Reshaping a helical minibinder against an NTF2 family protein

The target was a nuclear transport factor 2 family protein from Chryseobacterium, possibly a single domain of it: MSFFLFIFISVSSQQHVQTDSKEIFTNEFFSNKRVHYILKDYLKKDKITIFDKDSLITDKPLNYSNARITLAIDNKLSNADLFVQYYILNPDLAYVSLWGGISAISFTFAKKGGKWIFFDYSIRETR

The starting design was a 90-residue minibinder: SLKELMKKFGVPELDDQLQNILEDAKYAKSKLKKLDKDSESYKLYKKLFKALKKAFKKVFKKAYKKKHGKISKKNKKKIDKSIDDIFDAI

Co-folded model of the target and the binder:
């Protein structure tokens, strides 16, 4: 019985196979150093909030924090720095569009060798 | 144009979301014009352009359904063609 429970625990520890691709990309996006530097430069701040009204990027609140940035997202923020406009998640392409009030910033990732790699970003004014 | 599309199908302008998708599509198209068709970058921008068009269709049809209810098969084809024409003109 004990060996069966340990084997079952090992199978459970591989639950990233059960995690949908949405969570995998979301973790990469929020931990990505290039995303951090770009957003900090875009907003001129280190504590950044994102309103995801329709839970497009994540189904639950997420807060990423390290020594250089705090990046939070949920669907209940009434006063956020950024607003999720659009989100694409395909098997080998991801695209995140965020609105900042007077402009939009978008990020493109490509999946190469099983990993999400930053490909490009773009900032465009909305007038 | 986007405004003509909105008027044609009686859908209120979905303000910046649809316009931002079009601007991203124009950006991707401008890259495609300069890149070697065999390059990995060309392939990725081409995938992005196609994904943006699909995204535009999805967002537009959601707004159409919200305003008018279910989309008839005939109107779905008209919407898809009108959006294809917009993206082809980029």
């Amino acid at each position: 019985m004990s060996f069966f429970l340990f084997i079952f625990i090992s199978v459970s520890s591989q639950q990233h196979v059960q995690t949908d691709s949405k969570e995998i990309f979301t973790n990469e996006f929020f931990s990505n150093k290039r995303v951090h530097y770009i957003l900090k430069d875009y907003l001129k701040k280190d504590k950044i909030t994102i309103f995801d009204k329709d839970s497009l990027i994540t189904d639950k609140p997420l807060n990423y924090s390290n020594a250089r940035i705090t990046l939070a997202i949920d669907n209940k923020l009434s006063n956020a720095d950024l607003f999720v406009q659009y989100y694409i998640l395909n098997p080998d392409l991801a695209y995140v569009s965020l609105w900042g009030g007077i402009s939009a910033i978008s990020f493109t990732f490509a999946k190469k060798g099983g990993k999400w790699i930053f490909f490009d970003y773009s900032i465009r004014e909305t007038r | 144009s986007l405004k003509e599309l909105m008027k044609k199908f009686g859908v209120p302008e979905l303000d910046d979301q649809l316009q931002n998708i079009l601007e991203d599509a124009k950006y991707a198209k401008s890259k495609l014009k300069k890149l070697d068709k065999d390059s990995e970058s060309y392939k990725l921008y081409k995938k992005l352009f196609k994904a943006l068009k699909k995204a535009f269709k999805k967002v537009f049809k959601k707004a159409y359904k919200k305003k008018h209810g279910k989309i008839s098969k005939k109107n779905k084809k008209k919407i898809d063609k009108s959006i294809d024409d917009i993206f082809d003109a980029i």

The site lay mainly on the target's strands, where Y86, I88, L93, Y95, A110 and F119 offered greasy surface, alongside polar Q85 and charged D92, D120 and R124. The binder met it with helix 2, including positions 17 to 27, and helix 3, including positions 40 to 59. All the structures and outcomes here were computed, and none was measured. In each round a script edited the template, the best design so far, and the result was compared with that template.

1. D24H+L48W ranked far lower. In the template, binder D24 on helix 2 hydrogen-bonded to target Y95 and formed a salt bridge with R124, while binder L48 on helix 3 packed against target L93 and Y95. The variant could not be placed with confidence. Histidine gave up the negative charge and tryptophan added much bulk, so either could have upset the fit around Y95.

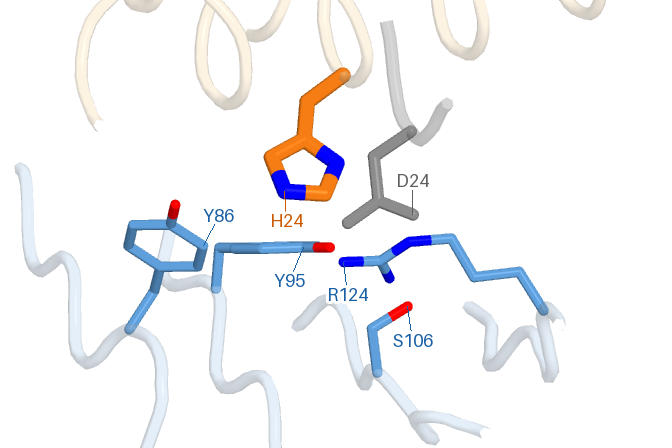
Binder edit D24H near target Y86, Y95 and R124, with the old side chain gray, the new one orange and target residues blue, as in all the close-ups. Each close-up shows one of several predicted models, with close polar atoms joined by dashes; a bond that most other predictions lack is treated as absent in the text.

2. N20L+E23W ranked about level with the template, which was kept. On helix 2, L20 traded a hydrogen bond to target Q85 for packing against Q85 and F4, and W23 lay against target E125 and T126 instead of R124. Binder L44 picked up target L93, but binder L52 lost Y95. The gains and losses may simply have cancelled.

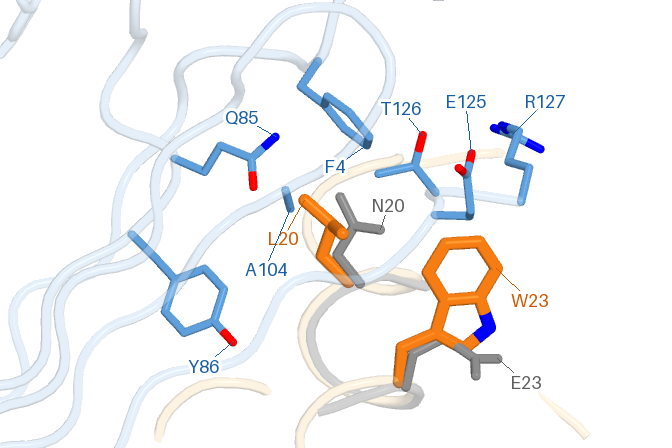
N20L+E23W near target F4, Q85, E125 and T126, with the old binder laid onto the new pose.

3. L44F+K47Y was expected to reduce affinity sharply. On helix 3, L44 had rested on target A110 and F119, and K47 had formed a salt bridge with target D92. With aromatic rings at both positions, no reliable pose emerged. Crowding at 44 and the lost positive charge at 47 were both plausible causes.

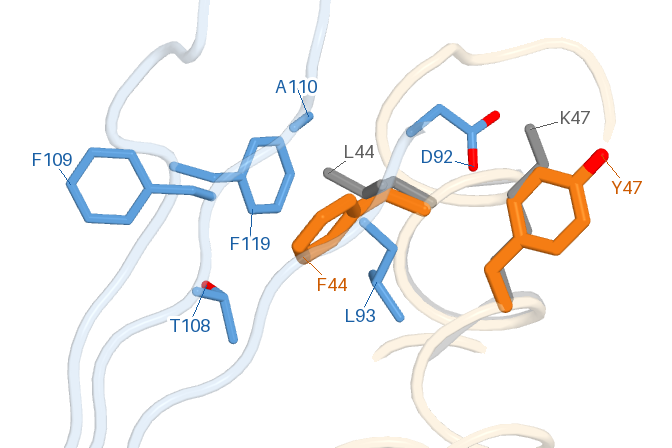
L44F+K47Y near target D92, A110 and F119.

4. L48A+L52F also ranked far lower. These leucines sat a turn apart on helix 3, both touching target Y95, with L48 reaching L93 as well. Alanine removed most of one side chain while phenylalanine enlarged the other, and the binding mode became uncertain. Moving bulk along the helix apparently did not preserve the fit.

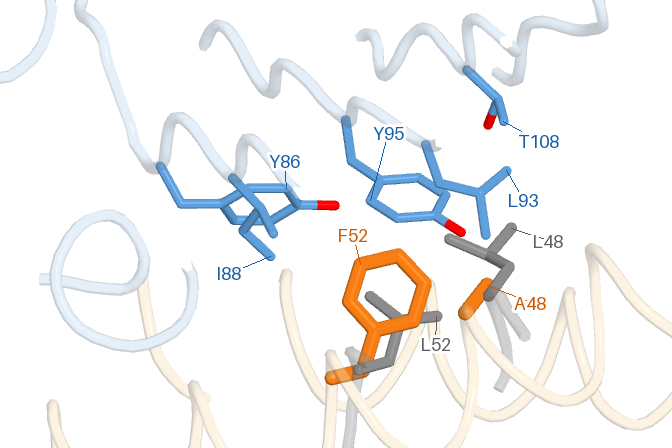
L48A+L52F near target L93 and Y95.

5. With E23K+Y45H, the design ranked lower. Binder K23 hydrogen-bonded to the backbone of target E125, where the glutamate had packed on R124. On helix 3, H45 still touched target F119 but lacked the tyrosine's hydrogen bond to D120. The shorter side chain probably could not reach that acid, though the lysine may have contributed to the drop.

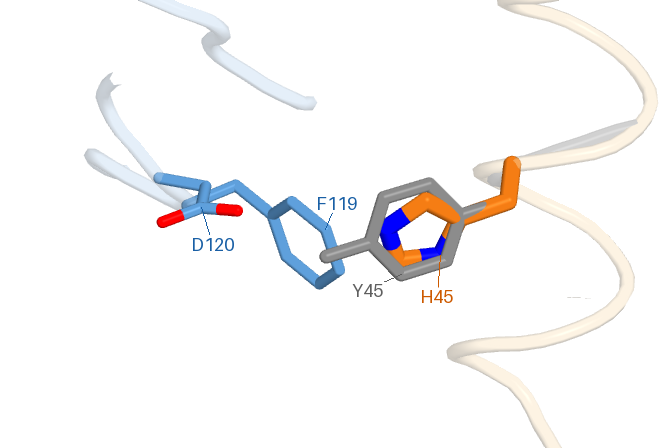
Y45H beside target F119 and D120.

6. Q17M+A55F was expected to enhance affinity and became the template. On helix 2, M17 gave up the glutamine's contacts with target Q85, including a backbone hydrogen bond, and packed on Y86. On helix 3, F55 met target Y86 and I88, as the alanine had, but with a much larger side chain, while binder A51 lost touch with I88. Fuller nonpolar cover around Y86 was a likely reason for the gain, which belonged to the pair.

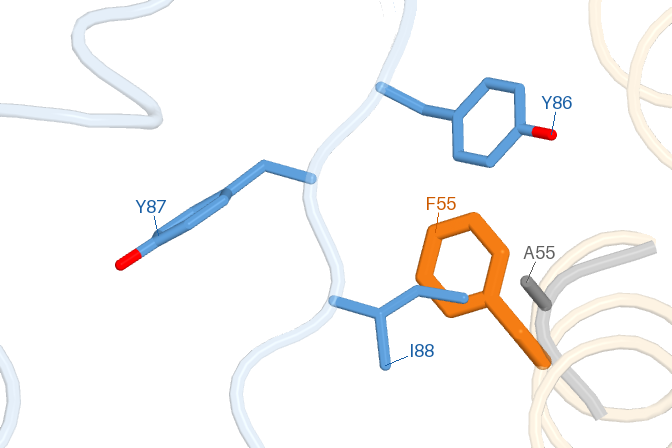
A55F beside target Y86, Y87 and I88.

7. Y27H+L52R ranked far below the new template. There, binder Y27 on helix 2 lay against target S122, and binder L52 against Y86 and Y95. The variant gave no dependable complex. Burying an arginine's charge against those rings would probably have been costly, although the smaller ring at 27 could also have mattered.

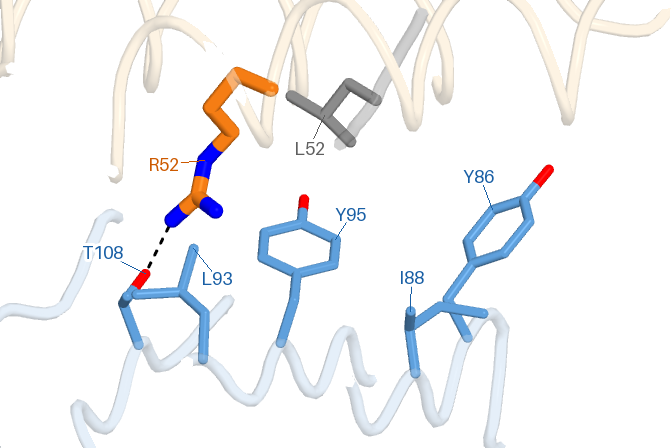
L52R near target Y86, I88 and Y95.

8. For N20F+L44Y, the expectation was reduced affinity. Binder F20 packed on target Q85 and T126 but could not keep the hydrogen bond to Q85. Binder Y44 held on to target A110 and F119 and also reached K112. Touching more of the target did not help, and together with round 3 this suggested that a ring suited position 44 poorly.

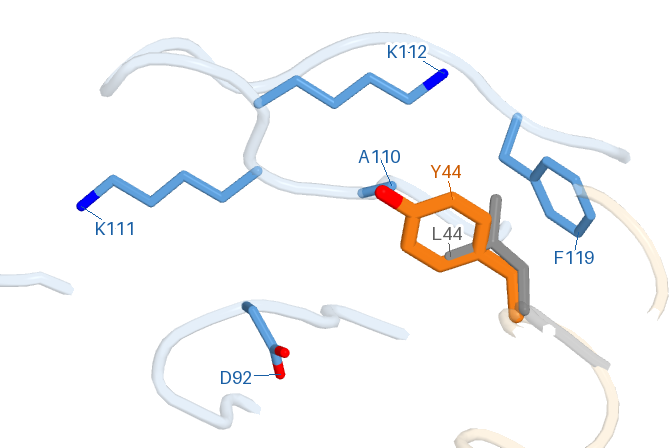
L44Y near target A110, K112 and F119.

9. D24E+Y27K ranked far lower. In this template, binder D24 hydrogen-bonded to target Y86 and Y95 and paired with R124. Glutamate kept the charge but carried it farther out, and lysine replaced the ring on target S122 with a flexible, positive chain. No pose was trustworthy enough to show which mattered more.

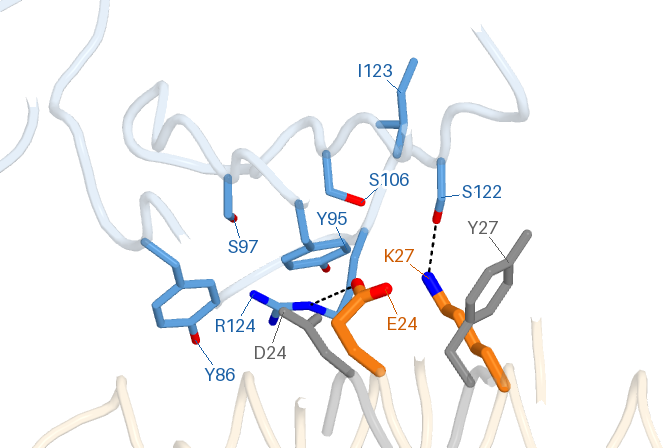
D24E+Y27K near target Y86, Y95, S122 and R124.

10. A large loss of affinity was expected from L52Y+F55L. Binder L52 had covered target Y86 and Y95, and F55 had covered Y86 and I88. The edits put a bigger, more polar side chain at 52 and a smaller one at 55, and the complex was no longer confidently modelled. Being greasy was perhaps not enough here without the matching shape.

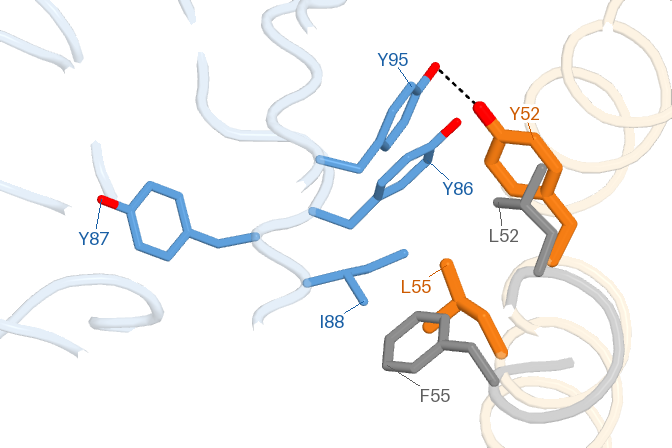
L52Y+F55L near target Y86, I88 and Y95.

11. D24P+K47F fell far down the ranking, again without a convincing pose. The edits removed the binder charges that had paired with target R124 and D92, respectively. Proline also could not make the aspartate's hydrogen bonds to the target tyrosines and, lacking a backbone NH, may have distorted helix 2.

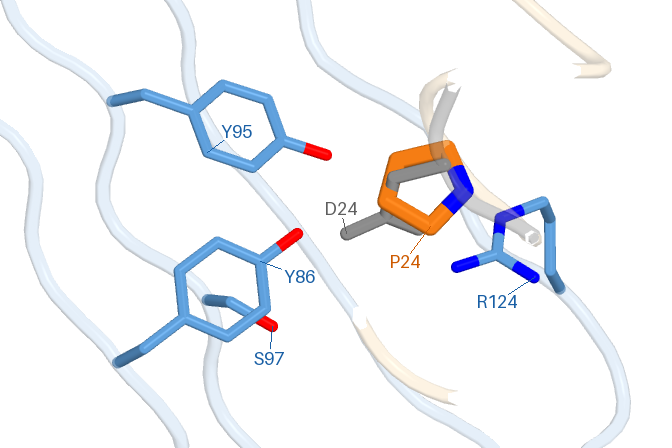
D24P near target Y86, Y95 and R124, with the variant laid onto the earlier design's pose.

12. E23L+Y45I was expected to reduce affinity greatly. Binder E23 had only grazed target R124, and L23 found no lasting partner. I45 kept target F119 but, like histidine earlier, lost the hydrogen bond to D120. Binder K31 gained a salt bridge to D120, yet M17 and L52 came off target Y86, and N20 lost its bond to Q85. The tyrosine may have helped seat the whole binder.

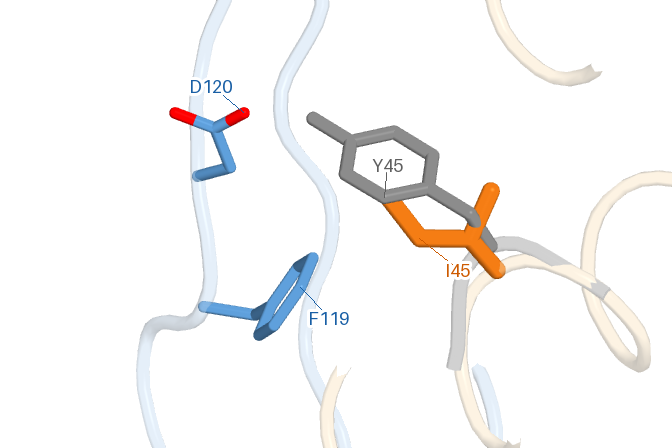
Y45I beside target F119 and D120.

13. D24L+Y27W ranked far lower. Leucine was close to aspartate in size but could neither hydrogen-bond to target Y86 and Y95 nor pair with R124, and tryptophan put a larger ring beside target S122. The binder's placement was unresolved. Leaving those polar groups without a partner was a likely cost, though the tryptophan could not be cleared.

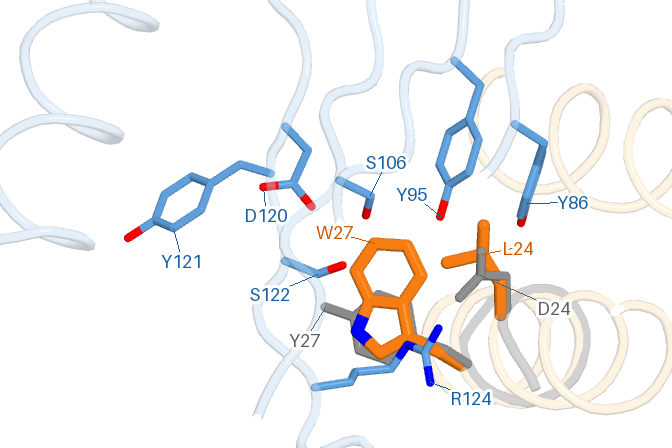
D24L+Y27W near target Y86, Y95, S122 and R124, with the variant laid onto the earlier design's pose.

14. D24E+L52F ranked lower. Binder E24 kept the salt bridge to target R124 and the hydrogen bond to Y95, but only packed against Y86. F52 added target I88 to the leucine's partners, binder L44 gained T108, and N20 lost its bond to Q85. The larger side chains seemed to fit at some cost. Since a pose survived, the steeper falls in rounds 4 and 9 probably owed something to L48A and Y27K.

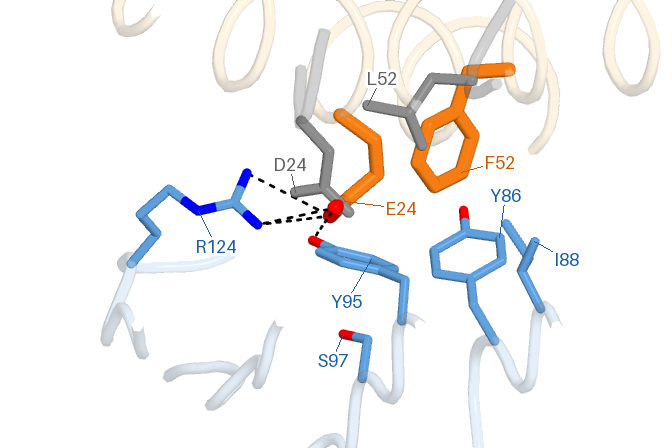
D24E+L52F near target Y86, I88, Y95 and R124.

15. E23K+F55M left the expected affinity essentially unchanged and was not carried forward. Binder K23, replacing a glutamate that hardly met the target, hydrogen-bonded to the backbone of E125 and T126. M55 kept target Y86 but lost I88, which binder A51 took up again, and N20 gained packing on Q85. Lysine being tolerated here pointed to Y45H as the likelier problem in round 5.

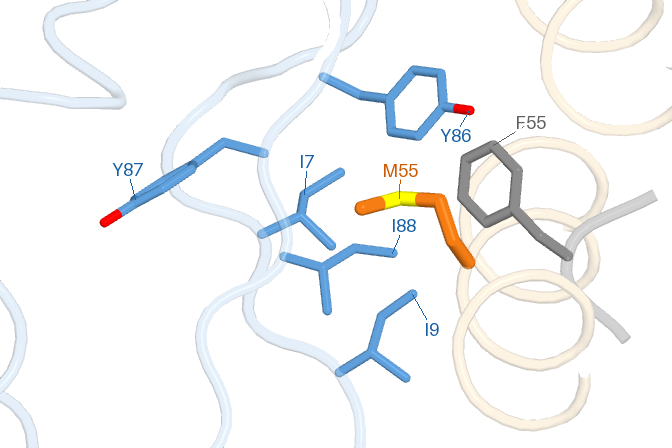
F55M near target Y86 and I88.

16. Q19F+N20D ranked higher and became the template. On helix 2, Q19 had made no steady contact, whereas F19 packed on target loop residue R127, as aromatic rings often do with arginine. D20 kept the hydrogen bond to target Q85 and added a salt bridge to R124, packing on both, while binder D24 also gained packing on R124. An acid of asparagine's shape plausibly suited this basic edge, though the ring's share could not be separated.

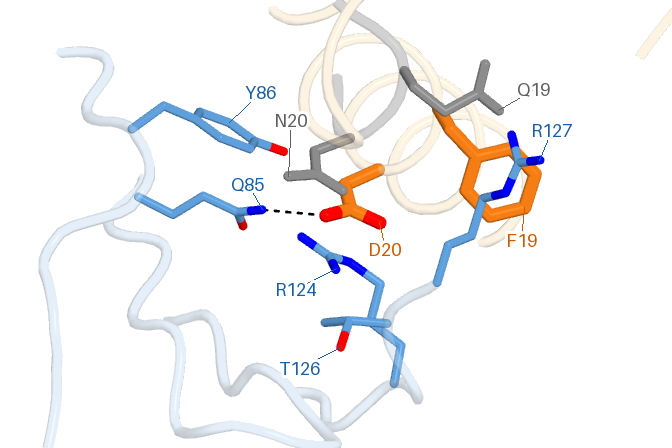
Q19F+N20D near target Q85, R124 and R127.

17. L14D+L44I was expected to enhance affinity, and both edits were kept. Position 14, in a binder loop, had no steady target contact before or after. I44 packed on target A110 and F119 just as leucine had, and binder Y45 gained packing on D120. These contacts did little to explain the gain, which might have come from a subtly better fit at 44 or from the binder's own loop.

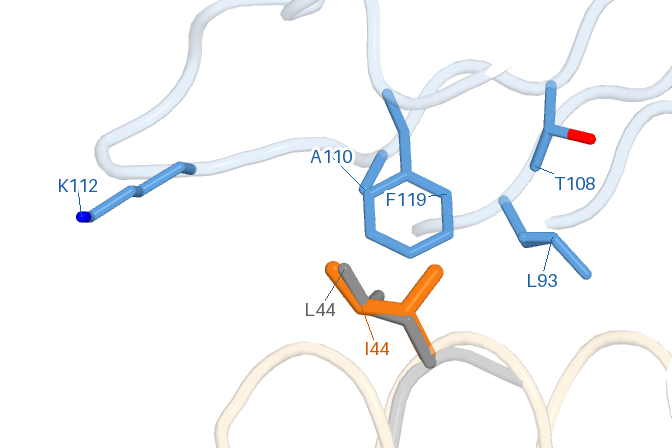
L44I near target A110 and F119.

The best design overall carried L14D+Q17M+Q19F+N20D+L44I+A55F: SLKELMKKFGVPEDDDMLFDILEDAKYAKSKLKKLDKDSESYKIYKKLFKALKKFFKKVFKKAYKKKHGKISKKNKKKIDKSIDDIFDAI

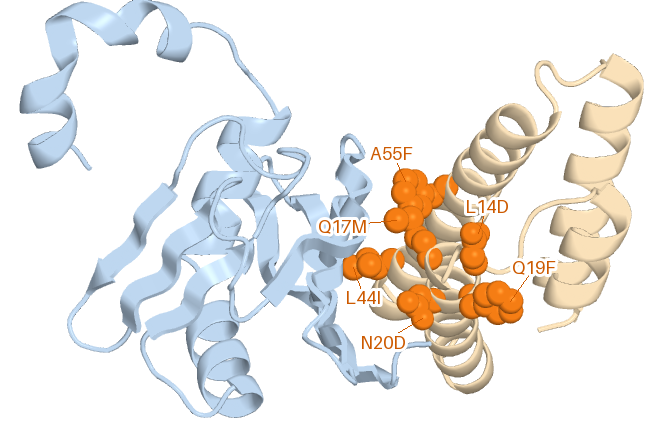
The whole final complex, with the target pale blue, the binder pale orange and the side chains that differ from the start as orange spheres.

It ranked far higher than the starting design, with a confidently predicted interface, although binder K3 sat close to the like charge of target R127. Because edits always came in pairs, the preferences at single positions remained inferences.

The predictions favored a binder that covered the target's greasy strand surface closely. M17, I21, L52 and F55 surrounded target Y86, F55 also reached I88, and L48 lay on L93 and Y95. Position 55 did well with phenylalanine and seemed to tolerate methionine, while 44, 48 and 52 did best with medium-sized aliphatic side chains. Variants with rings at those three positions, alanine at 48 or arginine at 52 all ranked lower.

Around that core, the predictions favored short acids at binder 20 and 24, both paired with target R124, with D20 also bonding to Q85 and D24 to Y86 and Y95. They favored tyrosines at 27 and 45 that could hydrogen-bond to target D120, lysine at 47 opposite D92, and a ring at 19 against R127, while position 23 appeared more forgiving. What they argued against was replacing D24, Y27, Y45 or K47, or adding bulk where a leucine already fitted.